Mutating a minibinder against a KGK family protein

The target is a KGK family protein from Nostocaceae: MSNICQLLDFGTDVLLFNKDTYIVSRFKELIFENFNQKFRTQLREHHSDFSVSGIFNRLCINEVNFKIQDVTWQSSSEGINCKVFRVGSTNWQAGKLRIKVSTEIISPFMYKQDAKLNITVALEFYPDNSNEPESPLDDIRKMIQST

The starting binder is: SPPNPEDYSKEQQEQMRQYALYLVDEIEIALDNGASRDYIKYLIDNIIWLAEALGLKKAETIKAMLLNILAAV

A model of the two together, with the target as the first chain:
Amino acid sequence: MSNICQLLDFGTDVLLFNKDTYIVSRFKELIFENFNQKFRTQLREHHSDFSVSGIFNRLCINEVNFKIQDVTWQSSSEGINCKVFRVGSTNWQAGKLRIKVSTEIISPFMYKQDAKLNITVALEFYPDNSNEPESPLDDIRKMIQST
Amino acid sequence: SPPNPEDYSKEQQEQMRQYALYLVDEIEIALDNGASRDYIKYLIDNIIWLAEALGLKKAETIKAMLLNILAAV
Repeated sequence: MSNICQLLDFGTDVLLFNKDTYIVSRFKELIFENFNQKFRTQLREHHSDFSVSGIFNRLCINEVNFKIQDVTWQSSSEGINCKVFRVGSTNWQAGKLRIKVSTEIISPFMYKQDAKLNITVALEFYPDNSNEPESPLDDIRKMIQST
Repeated sequence: SPPNPEDYSKEQQEQMRQYALYLVDEIEIALDNGASRDYIKYLIDNIIWLAEALGLKKAETIKAMLLNILAAV
């Protein structure tokens, strides 16, 4: 794995995973929506504190109680194969992508009460040392031809 | 006003698709020949219009990639 991490902060950059392309802002939005739904999952019908966000909001070890304010998920350190087409670039840049999703639980999802969550999605790109002179125009042609 | 894909016949849609592909080829030639940014922008704007008019599934991605290319010119 490269030691250099690049955060993908420009929403109009484009990601390529094998055959699937995403605008960065849209990919972050999809991850956000997924985690938003995860934290609103009810684990028991009609039990107000039995949601995913409710369970993660507390740690109880016998009589010792902690309020868990923040939960962070990271994808595996290997990352997944990804190419990035940056604003102002002329070529795809190959590398590995990892995600980091940080969730602040302001209030958990409860029976008949929606959760208040601050979810932050970070895309961590680790470029390969190789130069990838692949033209993005071929990928545009494929997208035009696809119905 | 934005185009509606339902306003075009299947034959018209295919002609629009082939024209969009032709314009992509023209961008490639224009980049290789060092054509002006204004000409490349003209080609890009037309492809974006066609992608939106056709209702292509990846129209927003096509637009983003073309604008990224334009930023490099």

All structures and effects on binding described here are computed predictions, and none is a laboratory measurement.

What happens when Thr61Gly removes a side chain from the binder's third helix?

Prediction: The mutation is predicted to be harmless. Thr61 rests against target Met143, which glycine only grazes. Binder Lys58 and Asn68 lose hydrogen bonds to the target backbone at Thr21 and Gly88, while binder Ile62 gains contact with target Ile144. Threonine seems to contribute little, and the starting design remains the reference.

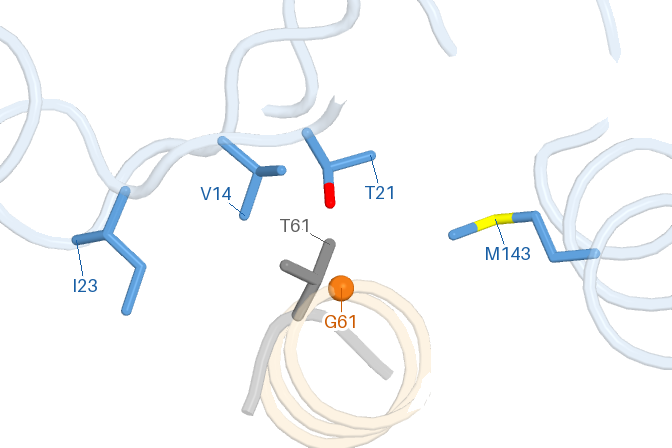
Thr61Gly, with the old side chain in gray, the new residue in orange, and target Val14, Thr21, Ile23 and Met143 in blue. Only one of the repeated predictions is pictured each time, with dashes for its possible hydrogen bonds; the description keeps to bonds found in a majority of the models.

Does lengthening an acid in the binder's first helix, with Asp25Glu, make a difference?

Prediction: Predicted affinity stays about the same, and the reference stands. Asp25 forms a salt bridge with target Arg141, whereas glutamate hardly meets it, suggesting that this bridge is dispensable.

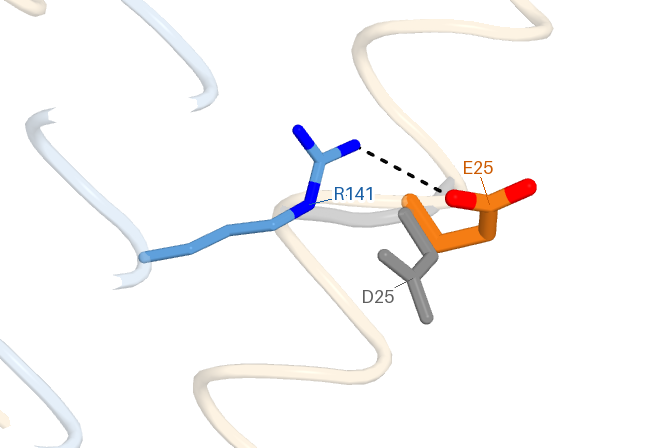
Asp25Glu beside target Arg141.

How does the third helix respond to a branched side chain, Ala64Val?

Prediction: Predicted affinity increases, and this mutant becomes the reference. Alanine touches only target Ile23, while valine also reaches target Thr12. Its extra methyl groups probably fill spare room between the two proteins.

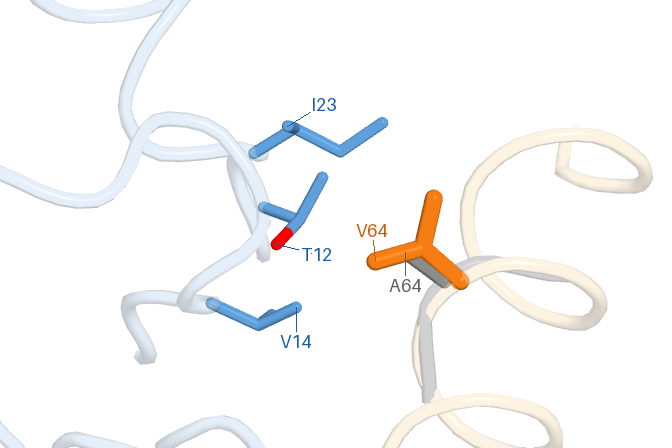
Ala64Val near target Thr12, Val14 and Ile23.

What does Met65Ile do at the next binder position?

Prediction: Modelled binding is essentially unchanged, so methionine stays. It lies in a hydrophobic patch formed by target Val14, Phe85, Trp92, Pro136, Ile140 and Met143. The shorter isoleucine gives up Trp92 and Met143, but binder Ile62 picks up target Ile140, which may compensate.

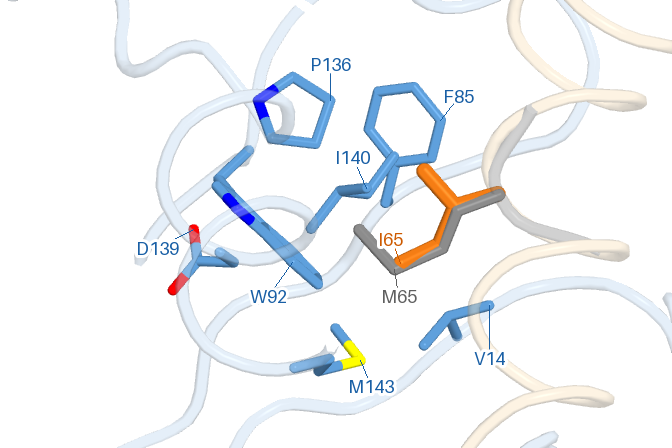
Met65Ile among target Val14, Phe85, Trp92, Pro136, Ile140 and Met143.

What follows when Asn68Lys adds a positive charge to the third helix?

Prediction: This is predicted to weaken binding, and Asn68 is retained. Both residues hydrogen-bond to the backbone of target Thr12 and touch target Phe85. Lysine adds a salt bridge to target Asp13, but loses contact with target Val87 and a hydrogen bond between its own backbone and that of target Gly88. Binder Ala72 also leaves Gly88. The fit along this loop appears to outweigh a new charge pair.

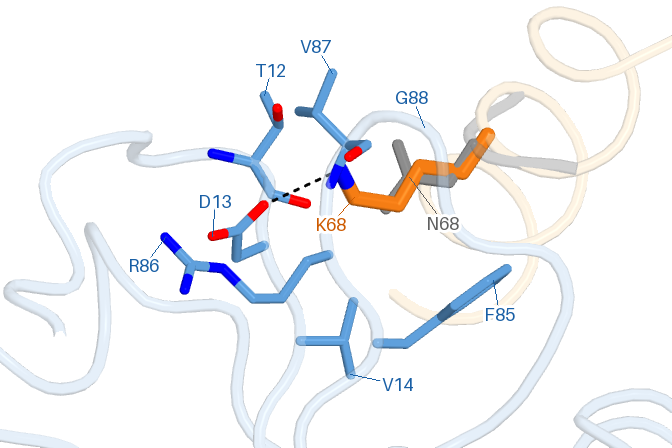
Asn68Lys with target Thr12, Asp13, Phe85, Val87 and Gly88.

How does Asp25Met, which removes a charge from the first helix, compare with the reference?

Prediction: It is predicted to be harmless, and is not carried forward. The salt bridge to target Arg141 gives way to a glancing contact, and binder Ile69 gains target Leu137. Again the bridge seems optional, perhaps because binder Glu28 also pairs with Arg141.

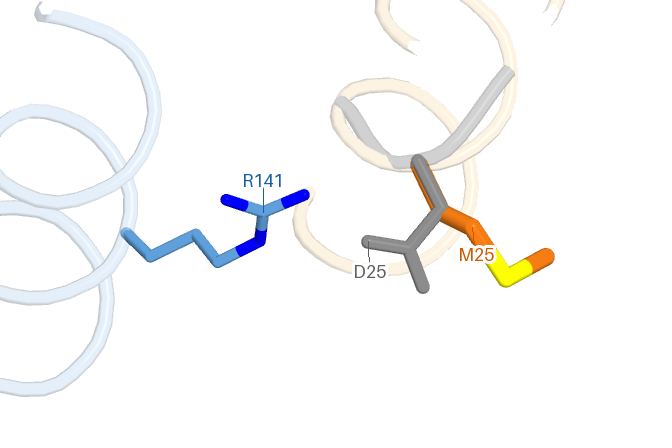
Asp25Met next to target Arg141.

And what of Arg17Met, earlier in the same helix?

Prediction: Predicted affinity holds steady, leaving the reference as it is. Arginine leans on target Ile144 and hydrogen-bonds to its backbone. Methionine merely brushes target Ile144 and Gln145, while binder Ile62 gains contact with Ile144. That hydrogen bond does not look essential.

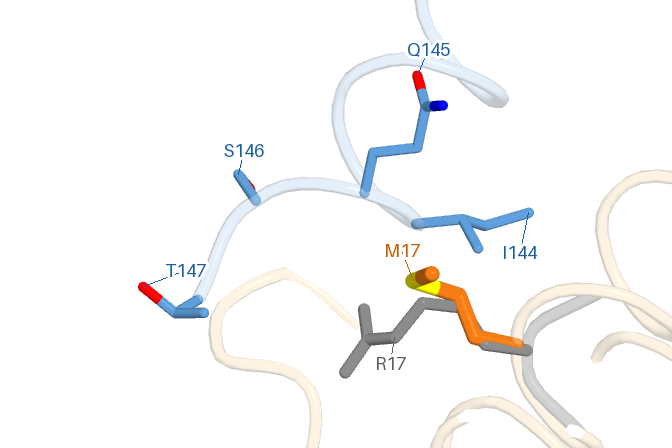
Arg17Met with target Ile144, Gln145, Ser146 and Thr147.

What if Lys58Asp reverses a charge in the loop before the third helix?

Prediction: The reversal has little effect on predicted binding, and Lys58 stays. Aspartate keeps the contact with target Met143 but cannot donate lysine's hydrogen bond to the backbone of target Thr21. Elsewhere, binder Ala72 gains target Ser89. Either charge seems acceptable here.

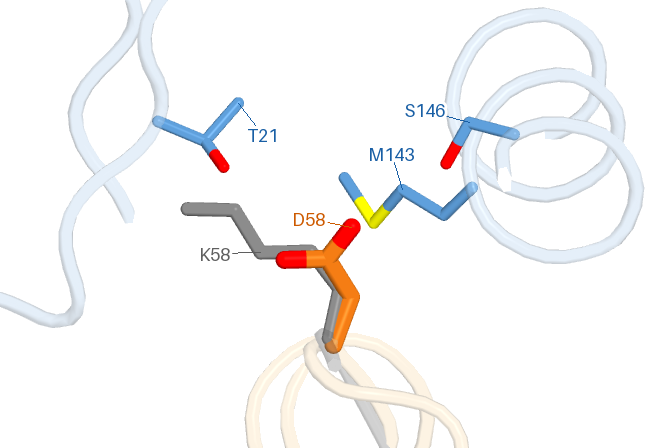
Lys58Asp near target Thr21, Met143 and Ser146.

What comes of Ile69Met, which trades a branched side chain in the third helix for a flexible one?

Prediction: The mutation is predicted to strengthen binding, and it joins Val64 in the reference. Isoleucine touches target Phe85 and Pro136. Methionine keeps both and extends to target Leu137, so its length probably lets it cover more hydrophobic surface.

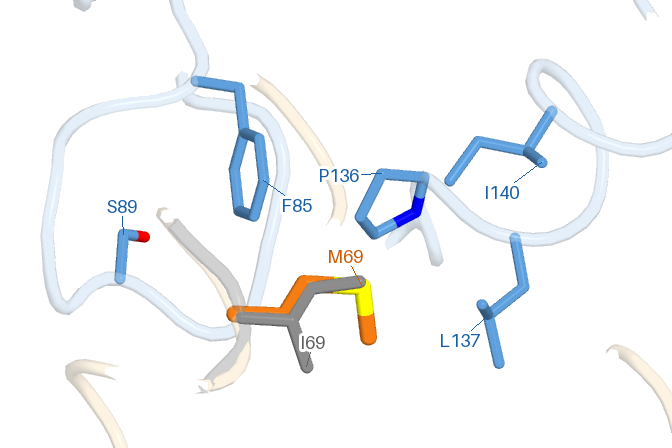
Ile69Met with target Phe85, Pro136, Leu137 and Ile140.

How does the interface respond to a charged residue in the third helix, Met65Arg?

Prediction: Predicted affinity decreases sharply, and the mutant is dropped. Arginine abandons methionine's hydrophobic contacts for a salt bridge with target Asp139. The binder shifts, and its Lys58, Glu60 and Val64 lose their links to target Thr21, Ile23 and Thr12, respectively. The likely cause is the cost of burying a charge in a nonpolar patch.

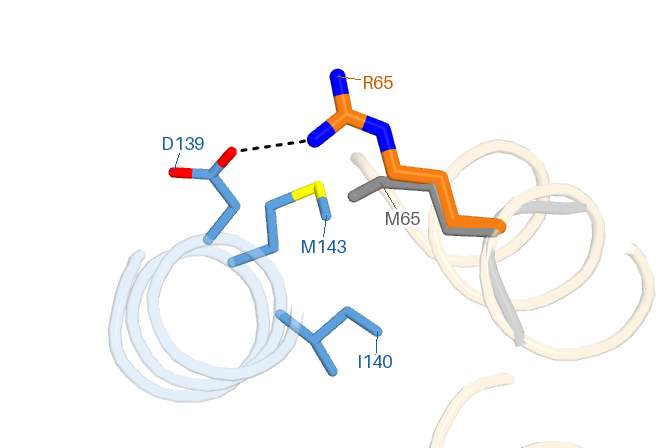
Met65Arg with target Asp139, Ile140 and Met143, the old binder superimposed on the new pose.

What does Met65Ile do now that the binder carries Met69?

Prediction: This time it is predicted to improve binding, and Ile65 enters the reference. Isoleucine still gives up target Met143, but now holds target Trp92 along with Val14, Phe85, Pro136 and Ile140. Only position 69, a helical turn away, differs from the earlier attempt, which suggests that the two side chains influence each other's fit.

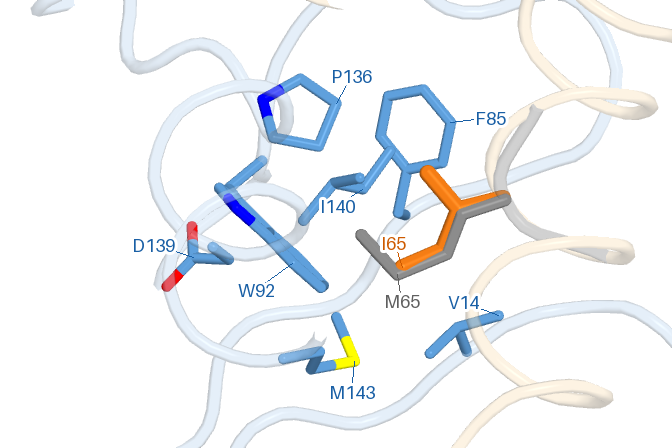
Met65Ile surrounded by target Val14, Phe85, Trp92, Pro136, Ile140 and Met143.

Does adding a hydroxyl to the second helix, with Ala51Ser, matter?

Prediction: The change is predicted to be neutral, and Ala51 remains. Neither residue makes lasting contact with the target, which fits that result.

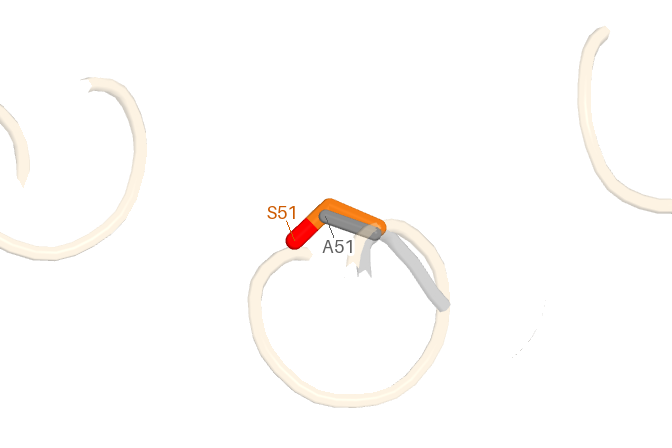
Ala51Ser, with no target residue near enough to be drawn.

What happens when Thr61Trp puts an aromatic side chain into the third helix?

Prediction: It is predicted to be very harmful, so the reference is unchanged. Tryptophan keeps threonine's contact with target Met143 and adds target Thr21, Tyr22 and Ile23. However, binder Lys58 loses its hydrogen bond to Thr21, and binder Glu60 and Val64 part from target Ile23 and Thr12. The large ring seems to make its contacts at its neighbours' expense.

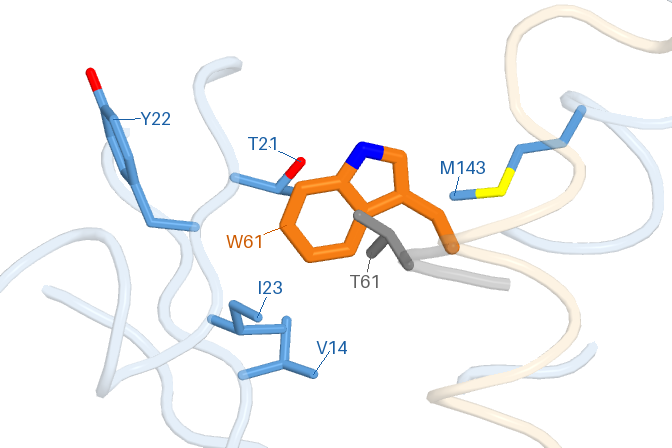
Thr61Trp with target Thr21, Tyr22, Ile23 and Met143.

How does Thr61Val fare at the same position?

Prediction: Predicted affinity increases, and Val61 is carried forward. Both residues lie against target Met143, so the contacts alone do not explain the gain. Valine has nearly threonine's shape, with a methyl in place of the hydroxyl, and may be easier to bury.

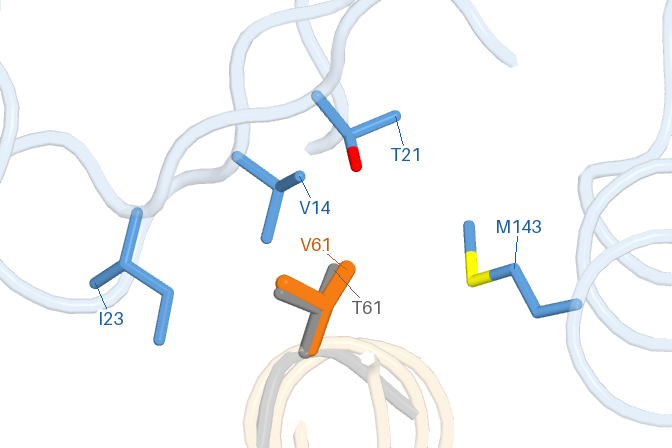
Thr61Val near target Val14, Thr21, Ile23 and Met143.

In this new setting, what is the effect of Met69Ile, which restores the starting residue?

Prediction: The reversion is predicted to impair binding, and Met69 stays. Isoleucine retains target Phe85 and Pro136 but loses Leu137, supporting the idea that methionine's reach matters.

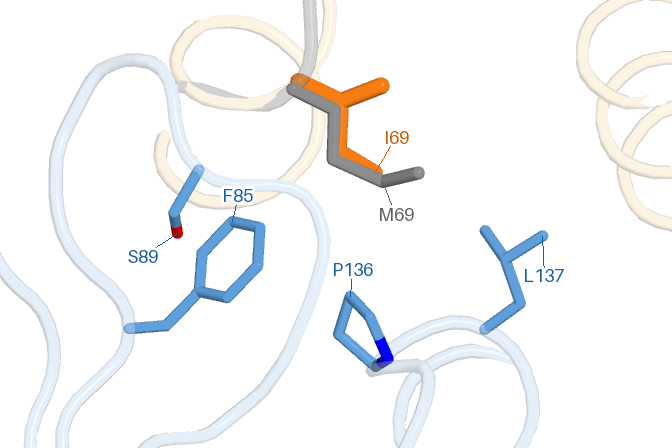
Met69Ile beside target Phe85, Ser89, Pro136 and Leu137.

What results from enlarging a hydrophobic residue of the third helix with Leu66Phe?

Prediction: Predicted affinity decreases greatly, and Leu66 is kept. Leucine sits against target Ile140, but the mutant cannot be placed reliably on the target, so its contacts are unknown. One possibility is that the rigid ring does not fit.

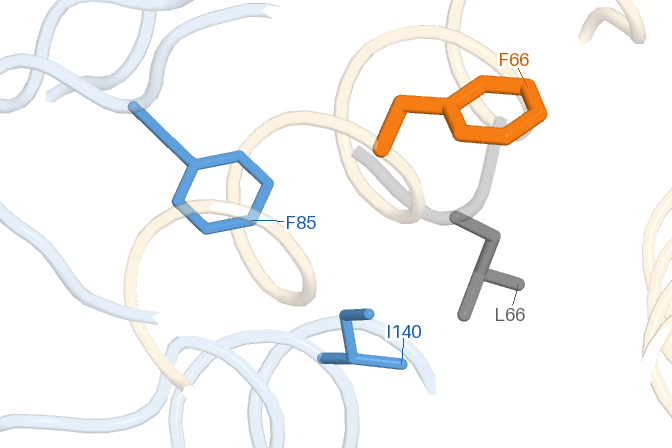
Leu66Phe superimposed on the earlier design's pose, with target Phe85 and Ile140.

What does Val24Trp do in the first helix?

Prediction: It is predicted to weaken binding severely, and Val24 remains. Tryptophan keeps valine's contacts with target Leu137 and Arg141, adds target Ile140 and hydrogen-bonds to the Leu137 backbone. Yet binder Ala20, Ile27 and Lys58 lose their hold on target Ile144, Leu137 and Thr21, respectively, as though the ring were propping the surfaces apart.

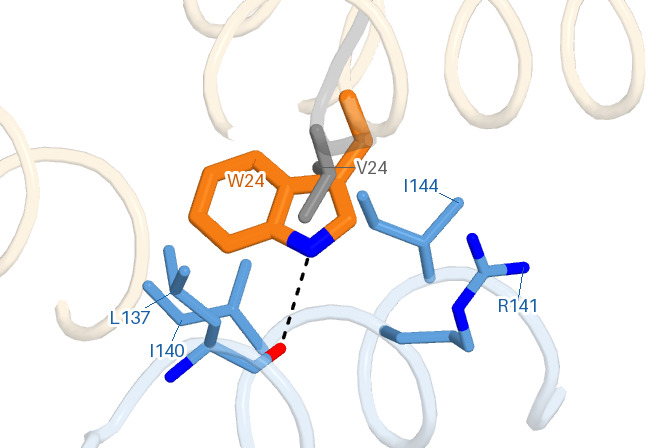
Val24Trp with target Leu137, Ile140, Arg141 and Ile144.

How does a longer, polar side chain in the third helix, Val61Gln, behave?

Prediction: The mutation is predicted to be strongly harmful, and Val61 stays. Glutamine leaves target Met143 to touch target Thr21 and hydrogen-bond to its backbone. Since glycine is tolerated here with little Met143 contact, the trouble probably lies more in accommodating a longer side chain than in the lost packing.

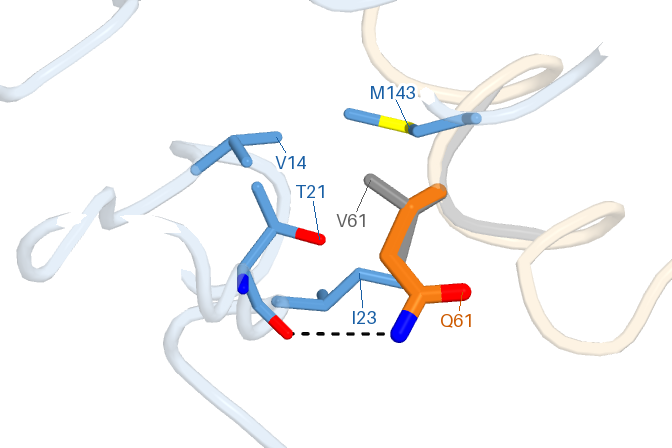
Val61Gln with target Val14, Thr21, Ile23 and Met143.

The best design overall is Thr61Val + Ala64Val + Met65Ile + Ile69Met. Its interface is modelled with confidence, and it is predicted to bind far better than the starting binder.

Its sequence is: SPPNPEDYSKEQQEQMRQYALYLVDEIEIALDNGASRDYIKYLIDNIIWLAEALGLKKAEVIKVILLNMLAAV

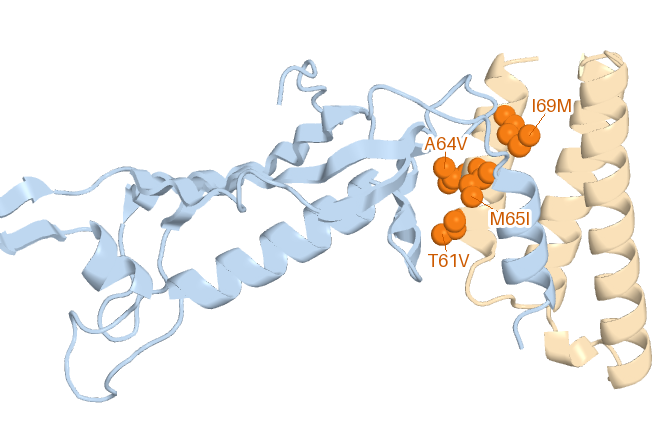
The final complex, with the target in pale blue, the binder in pale orange and the side chains that differ from the start as orange spheres.

So what does this target want from a binder? The predictions favor a third helix with closely fitted, medium-sized hydrophobic side chains. That means valine at 61 against target Met143, and valine at 64 against target Thr12, Val14 and Ile23. It also means methionine at 69, reaching target Leu137, and in its company isoleucine at 65, on the patch around target Phe85, Trp92 and Ile140. Leucine is preferred to phenylalanine at 66, and asparagine to lysine at 68, where the binder follows the target loop around Gly88.

On the first helix, the predictions favor the compact Val24 against target Leu137 and Arg141. The polar contacts of binder Arg17, Asp25 and Lys58 each appear dispensable when changed singly. The modelled results argue against arginine at 65, tryptophan at 24 or 61, and glutamine at 61. Each of these makes new contacts, yet each is predicted to do far worse than a side chain that preserves the existing hydrophobic fit.